# Designing a minibinder against a bacterial response regulatory domain-containing protein

Target sequence: MEKGYILVAEDDPVLREVYVKKFSIAGYKIHTANNGEETLTAIEQETPDLLLLDINMPVMDGFSVLEKFPKEERTFPIILLTNFGDDKNRARGEELGADDYFIKSQMTMRKLLEMVDDLMKARRYWNK

Starting minibinder: MSDAERLRAELLRRLREVIESSSGRLRRLAEQYFSTVRNISDEDIDDILIQSYEQIRSLRERQ

Structure prediction before any mutation:
Amino acid sequence: MEKGYILVAEDDPVLREVYVKKFSIAGYKIHTANNGEETLTAIEQETPDLLLLDINMPVMDGFSVLEKFPKEERTFPIILLTNFGDDKNRARGEELGADDYFIKSQMTMRKLLEMVDDLMKARRYWNK
Amino acid sequence: MSDAERLRAELLRRLREVIESSSGRLRRLAEQYFSTVRNISDEDIDDILIQSYEQIRSLRERQ
């Protein structure tokens, strides 16, 4: 069985390619969405085991998506993909129930994989 | 072409476009990343790609 299904909401096609490659090599099933509206559609089609959610997306930003999936009402963790210096956005993400934060300019893909692995292990433990 | 070679080429292309279309701090940042990307290992390209994209995007948005 695969390690789980990750949905990545990221508007840049090259960054999406990086996420797809890294998580596929790590053994995850991965799909992408280009904006908040596509993210909502993808979740409805198949509930992910974890969502990587960029805050700065066109059409519908990441906070709008997060608001539609309150922590008590969803079955999957959400990691916000944030930028350097986003203290207000981190505070708002915490208020809206994000499970963790990845700071793109300061953290490595190895760290992101570790964060994903930890959340996926915790999820499987509680749900099995 | 390997995935790393393709990503490096795409990043260099994006950085060249920024260099040619900008000035000041944005241009200098793009030039610094361009030099870095040409010389780093394939293993590091993903991290630099994400870092450079977000730093350039952030600087462009503040101007």
């Amino acid at each position: 069985m695969e390690k789980g299904y990750i949905l990545v909401a990221e508007d840049d096609p090259v960054l999406r390619e990086v996420y797809v490659k890294k998580f596929s090599i790590a053994g995850y099933k991965i799909h992408t969405a280009n904006n908040g509206e596509e993210t909502l559609t993808a979740i409805e089609q198949e509930t992910p085991d974890l969502l990587l959610l960029d805050i700065n997306m066109p059409v519908m930003d990441g906070f709008s998506v997060l608001e539609k999936f309150p922590k008590e009402e969803r079955t999957f963790p959400i990691i916000l993909l944030t930028n350097f210096g986003d203290d207000k956005n981190r505070a708002r993400g915490e208020e809206l129930g994000a499970d963790d934060y990845f700071i793109k300019s300061q953290m490595t893909m190895r760290k992101l994989l570790e964060m994903v692995d930890d959340l996926m292990k915790a999820r499987r433990y509680w749900n099995k | 072409m390997s995935d790393a070679e393709r990503l490096r080429a795409e990043l260099l292309r994006r950085l060249r476009e920024v260099i040619e279309s900008s000035s000041g701090r944005l241009r200098r940042l793009a030039e610094q990343y361009f030099s870095t990307v040409r010389n780093i290992s394939d293993e590091d390209i993903d991290d630099i790609l994400i870092q450079s994209y977000e730093q350039i995007r952030s600087l462009r948005e503040r101007q």

The structures and the changes in binding described here are all computed predictions, and none has been measured.

## Helix 3 and its helix 1 neighbors

Trial 1 makes the binder mutation Arg57Trp and scores below the starting design. Arg57, on helix 3, forms a salt bridge with target Asp11 and a hydrogen bond to the backbone of target Asn56, although it also lies near the positive Lys104. With tryptophan, the binder cannot be placed reliably. A bulky, neutral ring is probably a poor substitute for a cation beside these polar loops.

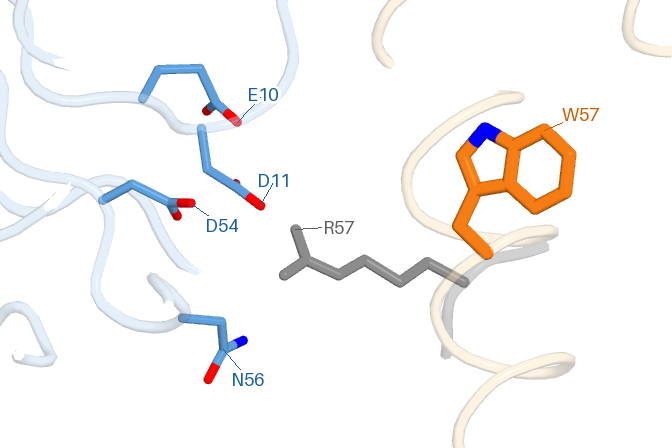
Arg57Trp, with the old side chain in gray, the new one in orange, and target Glu10, Asp11, Asp54 and Asn56 in blue. The close-ups each come from a single predicted structure, whose polar contacts are dashed; the text goes by what most predictions agree on, which may be fewer bonds.

Trial 2 combines Glu10Tyr, Leu49Trp and Ile50Tyr, and is inferior to the start by the score. Originally, binder Glu10 on helix 1 rests against target Val14, Leu49 covers Val14 and Leu15, and Ile50 meets Leu15, Lys104 and Met109. The mutant has no dependable docking arrangement. Three aromatics may crowd this largely nonpolar patch, but none can be blamed individually.

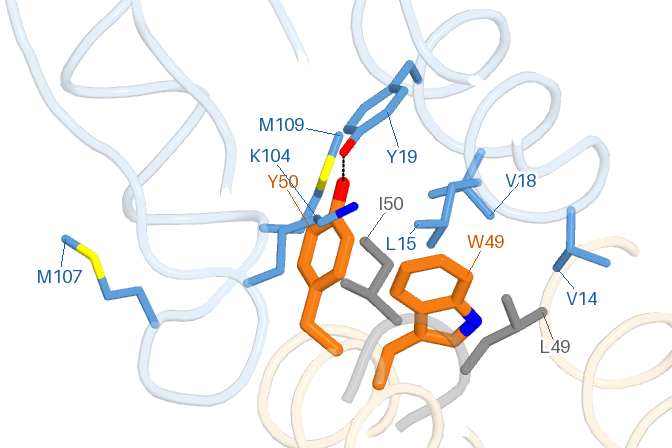
Ile50Tyr and Leu49Trp, shown with target Val14, Leu15, Val18, Tyr19, Lys104 and Met109.

With Leu7Ile, Glu10Tyr and Ile50Leu, trial 3 also scores below the start. Binder Leu7 only grazes target Val14, Glu17 and Val18, while the other two positions begin with the contacts just described. Again the binding mode is uncertain. Swapping leucine and isoleucine preserves hydrophobicity but moves the branch point, which could spoil a close fit; the tyrosine shared with trial 2 is equally suspect.

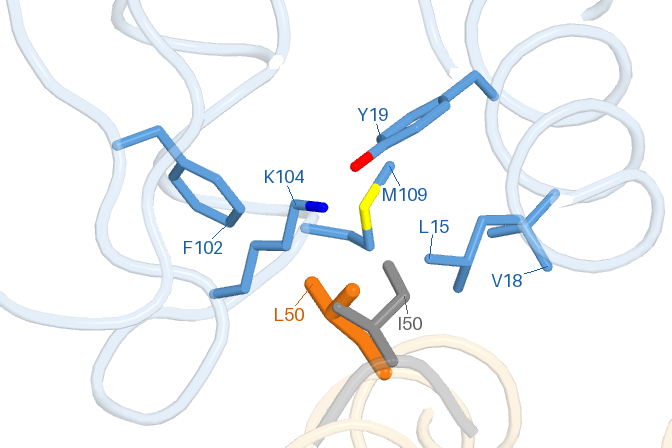
Ile50Leu amid target Leu15, Val18, Tyr19, Phe102, Lys104 and Met109.

Trial 4 pairs Asp47Leu with Tyr53Asn, and the result is inferior to the start. Binder Asp47 lies against target Thr108 and hydrogen-bonds to the Met109 backbone, while Tyr53 hydrogen-bonds to Asp12 and touches both Asp12 and Leu15. No trustworthy complex emerges for the mutant. Leucine has no side-chain hydrogen-bonding group and asparagine has a shorter reach than tyrosine, so either could be responsible.

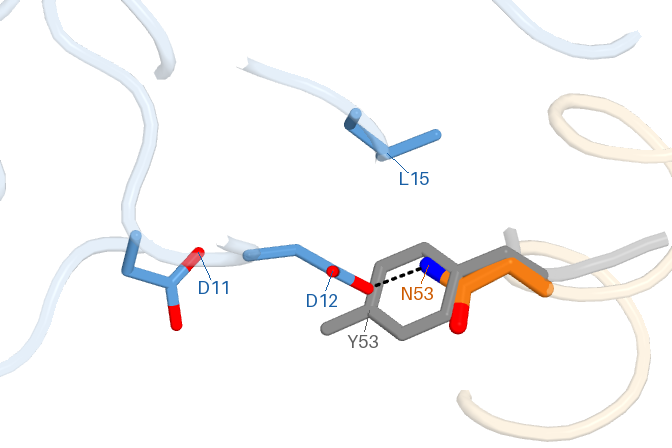
Tyr53Asn beside target Asp11, Asp12 and Leu15.

Glu10Leu, alone in trial 5, scores level with the start and is not kept. Leucine leans on target Val14 just as glutamate does. The contact apparently needs no charge and gains little from a more hydrophobic side chain.

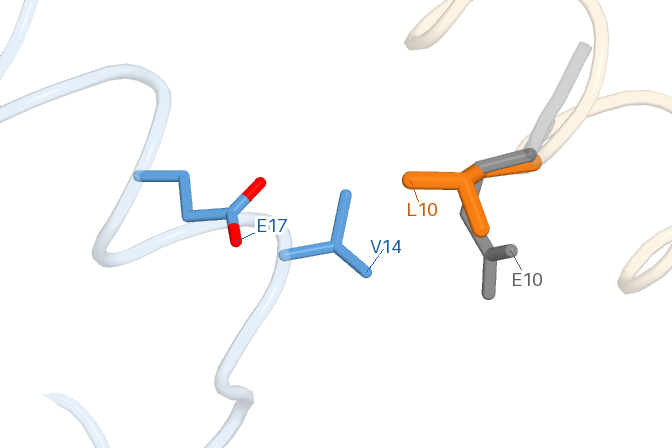
Glu10Leu next to target Val14 and Glu17.

## Position 54 and the surrounding face

Trial 6 introduces Glu54Ala, which scores far above the start and becomes the current lead. Binder Glu54 contacts target Asn83 and forms a salt bridge with Lys104, but it also sits close to the target's own Glu10, a like charge. Alanine keeps contact with Asn83 and Lys104 and adds Ser105. Elsewhere, binder Gln55 now meets target Phe84, and Arg57 is no longer close to Lys104.

The likely reading is that shedding bulk and an ill-placed negative charge lets the helix settle against these loops. A salt bridge can cost more than it returns when its carboxylate is held near another acid.

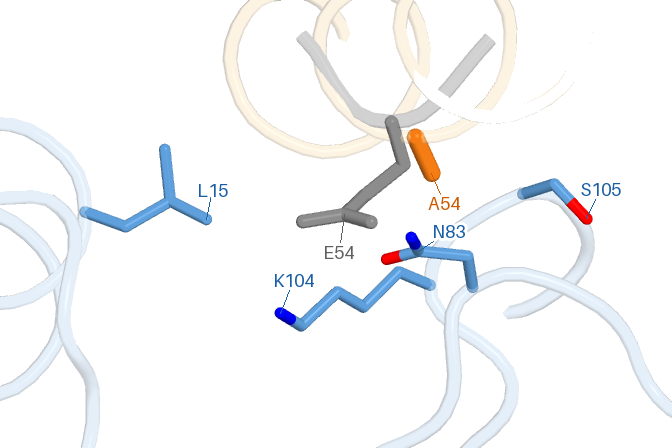
Glu54Ala facing target Leu15, Asn83, Lys104 and Ser105.

Trial 7 adds Glu10Arg, Asp46Ser and Tyr53Glu, and scores far below the current lead. Binder Arg10 keeps the Val14 contact and pairs with target Glu17, but Arg6 loses its own bridge to Glu17, so this looks like an exchange of partners. Ser46 gives up the aspartate's bridge to target Lys22 and scarcely reaches Val18 or Lys22, while binder Asp3 gains a bridge to Lys21. Glu53 retains Leu15 but sets a negative charge beside target Asp12, where tyrosine was neutral. That repulsion is a plausible culprit, though it is not tested alone.

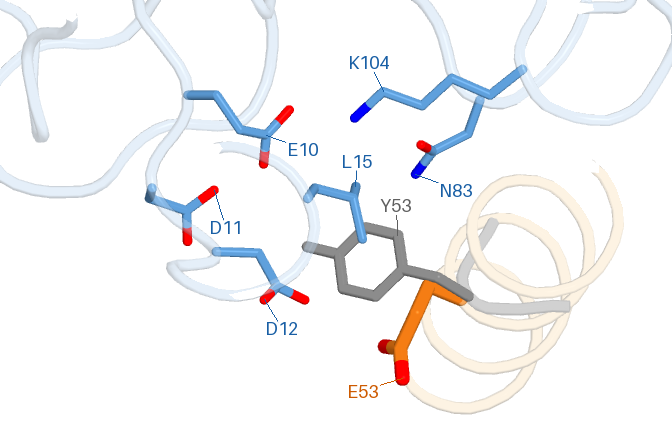
Tyr53Glu with target Glu10, Asp11, Asp12, Leu15, Asn83 and Lys104.

Asp3Glu and Ala54Tyr make up trial 8, which is far inferior to the current lead by the score. Binder Asp3 only brushes target Lys21, whereas Ala54 nestles against Asn83, Lys104 and Ser105. The mutant's position on the target is unresolved. I suspect the tyrosine, since a ring needs much more room than a methyl group, but the accompanying mutation prevents a firm assignment.

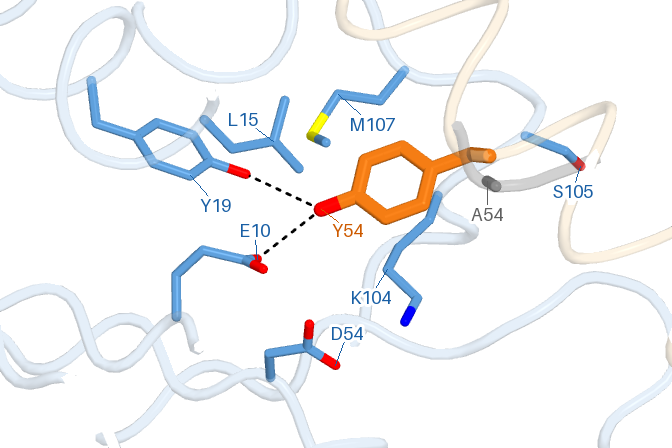
Ala54Tyr among target Glu10, Leu15, Tyr19, Asp54, Lys104 and Ser105.

For trial 9, the mutations are Asp3Glu, Gln51Leu and Gln55Pro, and the score falls far below the current lead's. Binder Gln51 normally contacts target Ser105, and Gln55 contacts Phe84; the mutant yields no reliable arrangement to compare. Proline lacks a backbone amide hydrogen and could distort helix 3, while leucine puts a nonpolar group by a polar loop. Asp3Glu, shared with trial 8, cannot be excluded either.

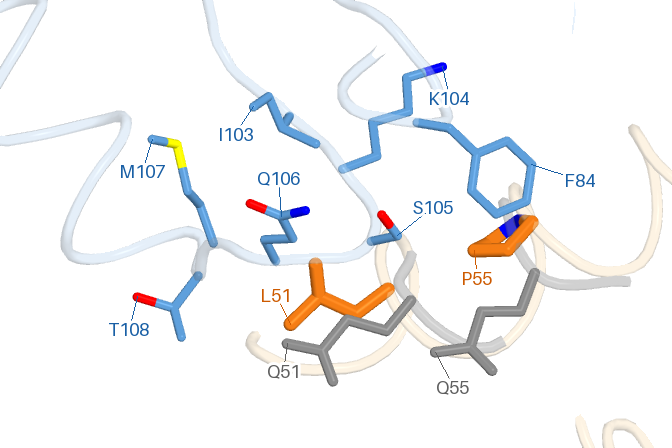
Gln51Leu and Gln55Pro alongside target Phe84, Lys104, Ser105 and Thr108.

Trial 10 brings together Leu49Asn, Ala54Glu and Gln55Ile, and proves far inferior to the current lead. Its docking is too uncertain to assign new contacts. Restoring Glu54 undoes the favorable mutation of trial 6, which probably explains part of the drop. Asparagine also puts a polar amide where leucine covers target Val14 and Leu15, and the effect of isoleucine near Phe84 cannot be separated out.

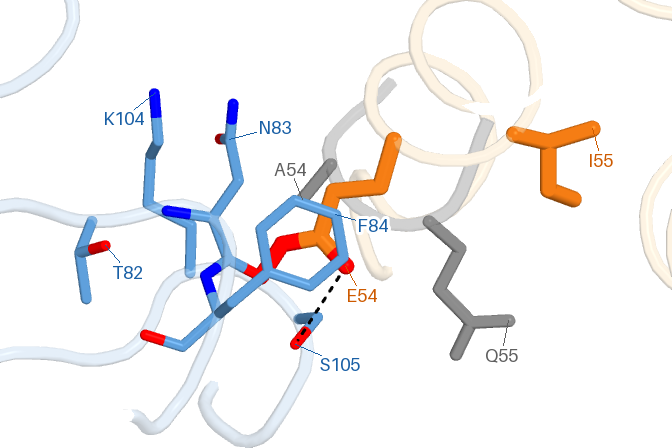
Ala54Glu and Gln55Ile near target Thr82, Asn83, Phe84, Lys104 and Ser105.

## Along the Leu15 and Phe84 contacts

Trial 11, Tyr53Gln with Gln55Glu, scores above the current lead, and both mutations are carried forward. Binder Gln53 keeps the contact with target Leu15 but drops the tyrosine's contact with Asp12. Glu55 lies against Phe84 as glutamine did, and binder Asp3 now comes near the like-charged target Glu17. These contacts do not explain the gain. Glutamine does resemble the glutamate of trial 7 without its charge, which fits the idea that an acid is unwelcome beside Asp12.

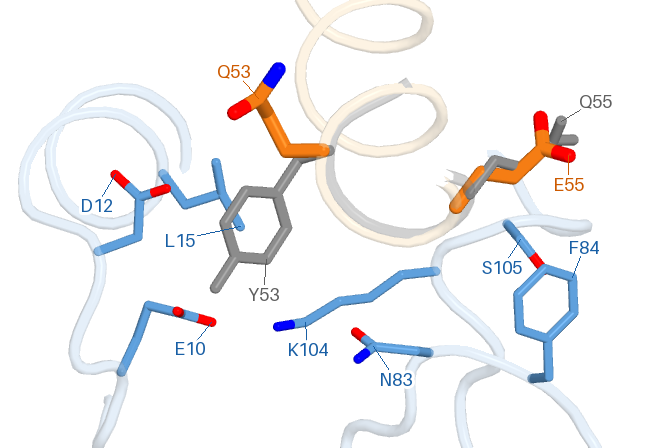
Tyr53Gln and Gln55Glu with target Asp12, Leu15, Asn83, Phe84 and Lys104.

Next come Gln53Ala, Ala54Gly and Ser58Val in trial 12, which scores below the current lead. Binder Ala53 still reaches target Leu15, and Val58 adds Asn83 to the serine's contact with Phe84. Gly54, however, loses Lys104 and Ser105 and only skims Asn83. Target Leu15 trades binder Leu49 for Ile50, and Arg57 loses its nonpolar contact with Asn56. Glycine may leave a gap and loosen the helix, suggesting that position 54 needs a small side chain rather than none.

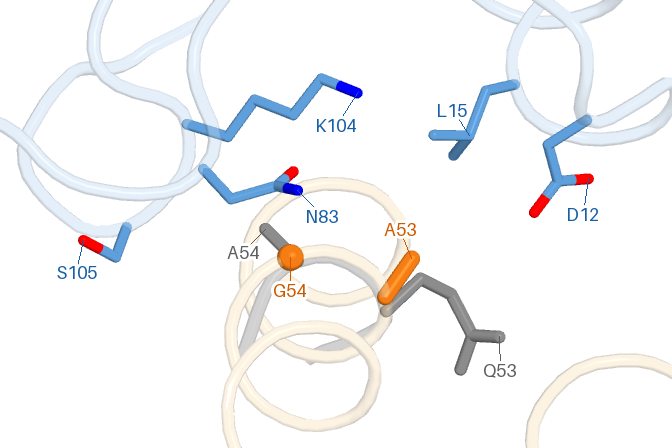
Ala54Gly and Gln53Ala opposite target Asp12, Leu15, Asn83, Lys104 and Ser105.

## The Val18 and Lys21 edge

Trial 13 combines Asp3Phe, Asp46Ala and Ser58Val; it is superior by the score and becomes the current lead. Phe3 replaces a charge near target Glu17 with a ring spread across Glu17, Val18 and Lys21, and binder Leu7 now engages Val18 as well. Ala46 surrenders salt bridges to target Lys21 and Lys22 and keeps only a faint touch on Val18 and Lys22. Val58 again meets Asn83 and Phe84.

Added nonpolar contact and reduced repulsion seem to outweigh the lost bridges, although no single mutation can take the credit. Since Val58 is retained here, it is a less likely cause of the drop in trial 12.

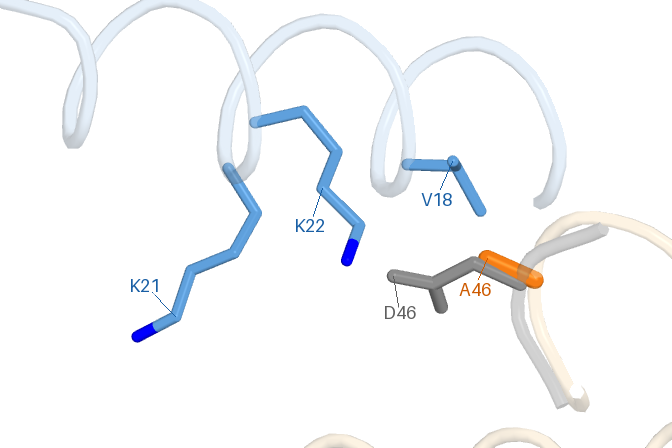
Asp46Ala across from target Val18, Lys21 and Lys22.

## The Val14 patch and the binder's periphery

Leu49Phe, in trial 14, scores about the same as the current lead and is not adopted. The ring covers target Val14 and Leu15, the same partners leucine has. There is evidently room for an aromatic here, but no predicted benefit from it.

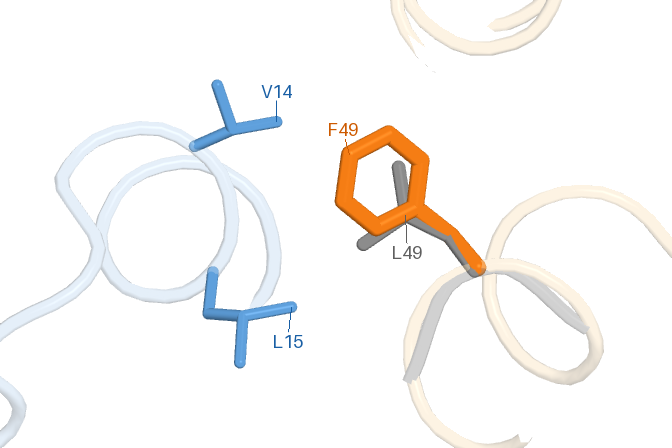
Leu49Phe against target Val14 and Leu15.

The score is essentially unchanged by Arg62Ala in trial 15, so the current lead stays. Near the end of helix 3, neither arginine nor alanine makes a persistent target contact, which fits the neutral outcome.

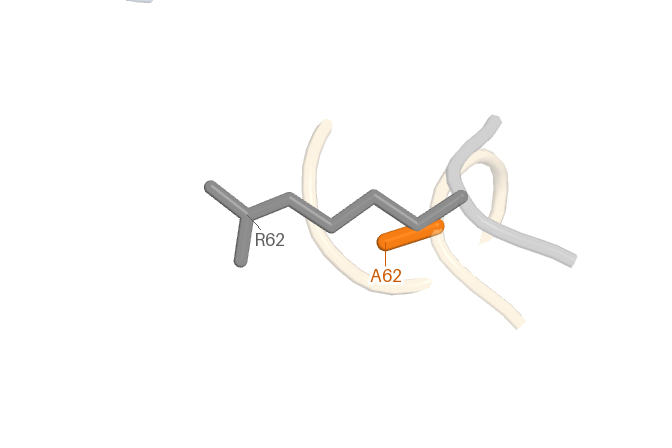
Arg62Ala, with no target residue near enough to be drawn.

Trial 16 couples Thr36Leu with Leu49Phe and scores on a par with the current lead, so neither is kept. Binder position 36, on helix 2, has no lasting contact with the target as either residue. Phe49 once more matches leucine's contacts with Val14 and Leu15.

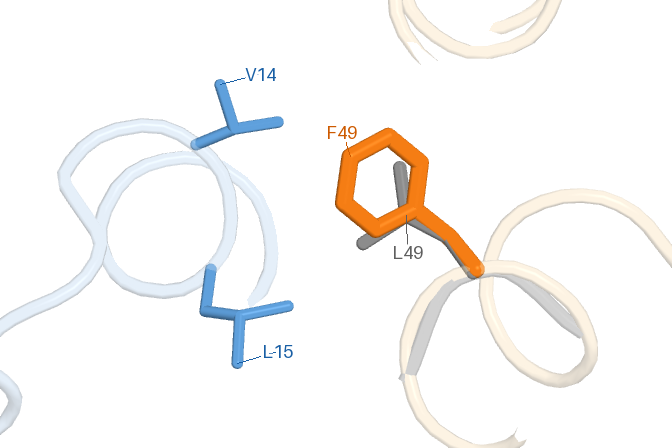
Leu49Phe shown with target Val14 and Leu15.

## The resulting complex

The best design overall is that of trial 13, carrying Asp3Phe, Asp46Ala, Tyr53Gln, Glu54Ala, Gln55Glu and Ser58Val. It scores far above the start, and its interface is predicted with confidence.

Final minibinder: MSFAERLRAELLRRLREVIESSSGRLRRLAEQYFSTVRNISDEDIADILIQSQAEIRVLRERQ

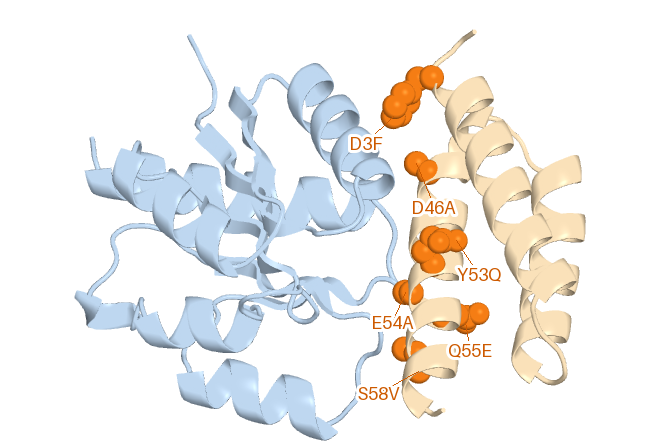
The final complex, with the target in pale blue, the binder in pale orange and the side chains that differ from the start as orange spheres.

## What this target wants

The predictions favor nonpolar coverage of the target helix bearing Val14, Leu15 and Val18. Binder Phe3 and Leu7 cover Val18, and leucine or phenylalanine at position 49 covers Val14 and Leu15. Along the target's loops, Ile50 meets Lys104 and Met109, and Val58 meets Asn83 and Phe84. The clearest single preference is for alanine over glutamate at binder position 54, against Asn83, Lys104 and Ser105.

Around this core, the modelled interface keeps positive side chains facing target acids: Arg57 with Asp11, Arg14 with Asp12, and Arg6 with Glu17. Only Arg57 is probed directly, and tryptophan serves less well. Binder Asp47 supplies a hydrogen bond to the Met109 backbone, and Gln51 a contact with Ser105. Binder position 10 accepts glutamate or leucine, positions 36 and 62 appear to matter little, and the salt bridges from position 46 seem dispensable.

The predictions argue against glutamate at binder position 54. More tentatively, because these mutations come in combinations, they disfavor an aromatic or glycine there, an acid at 53, a polar residue at 49, reshaping Ile50, and proline within helix 3.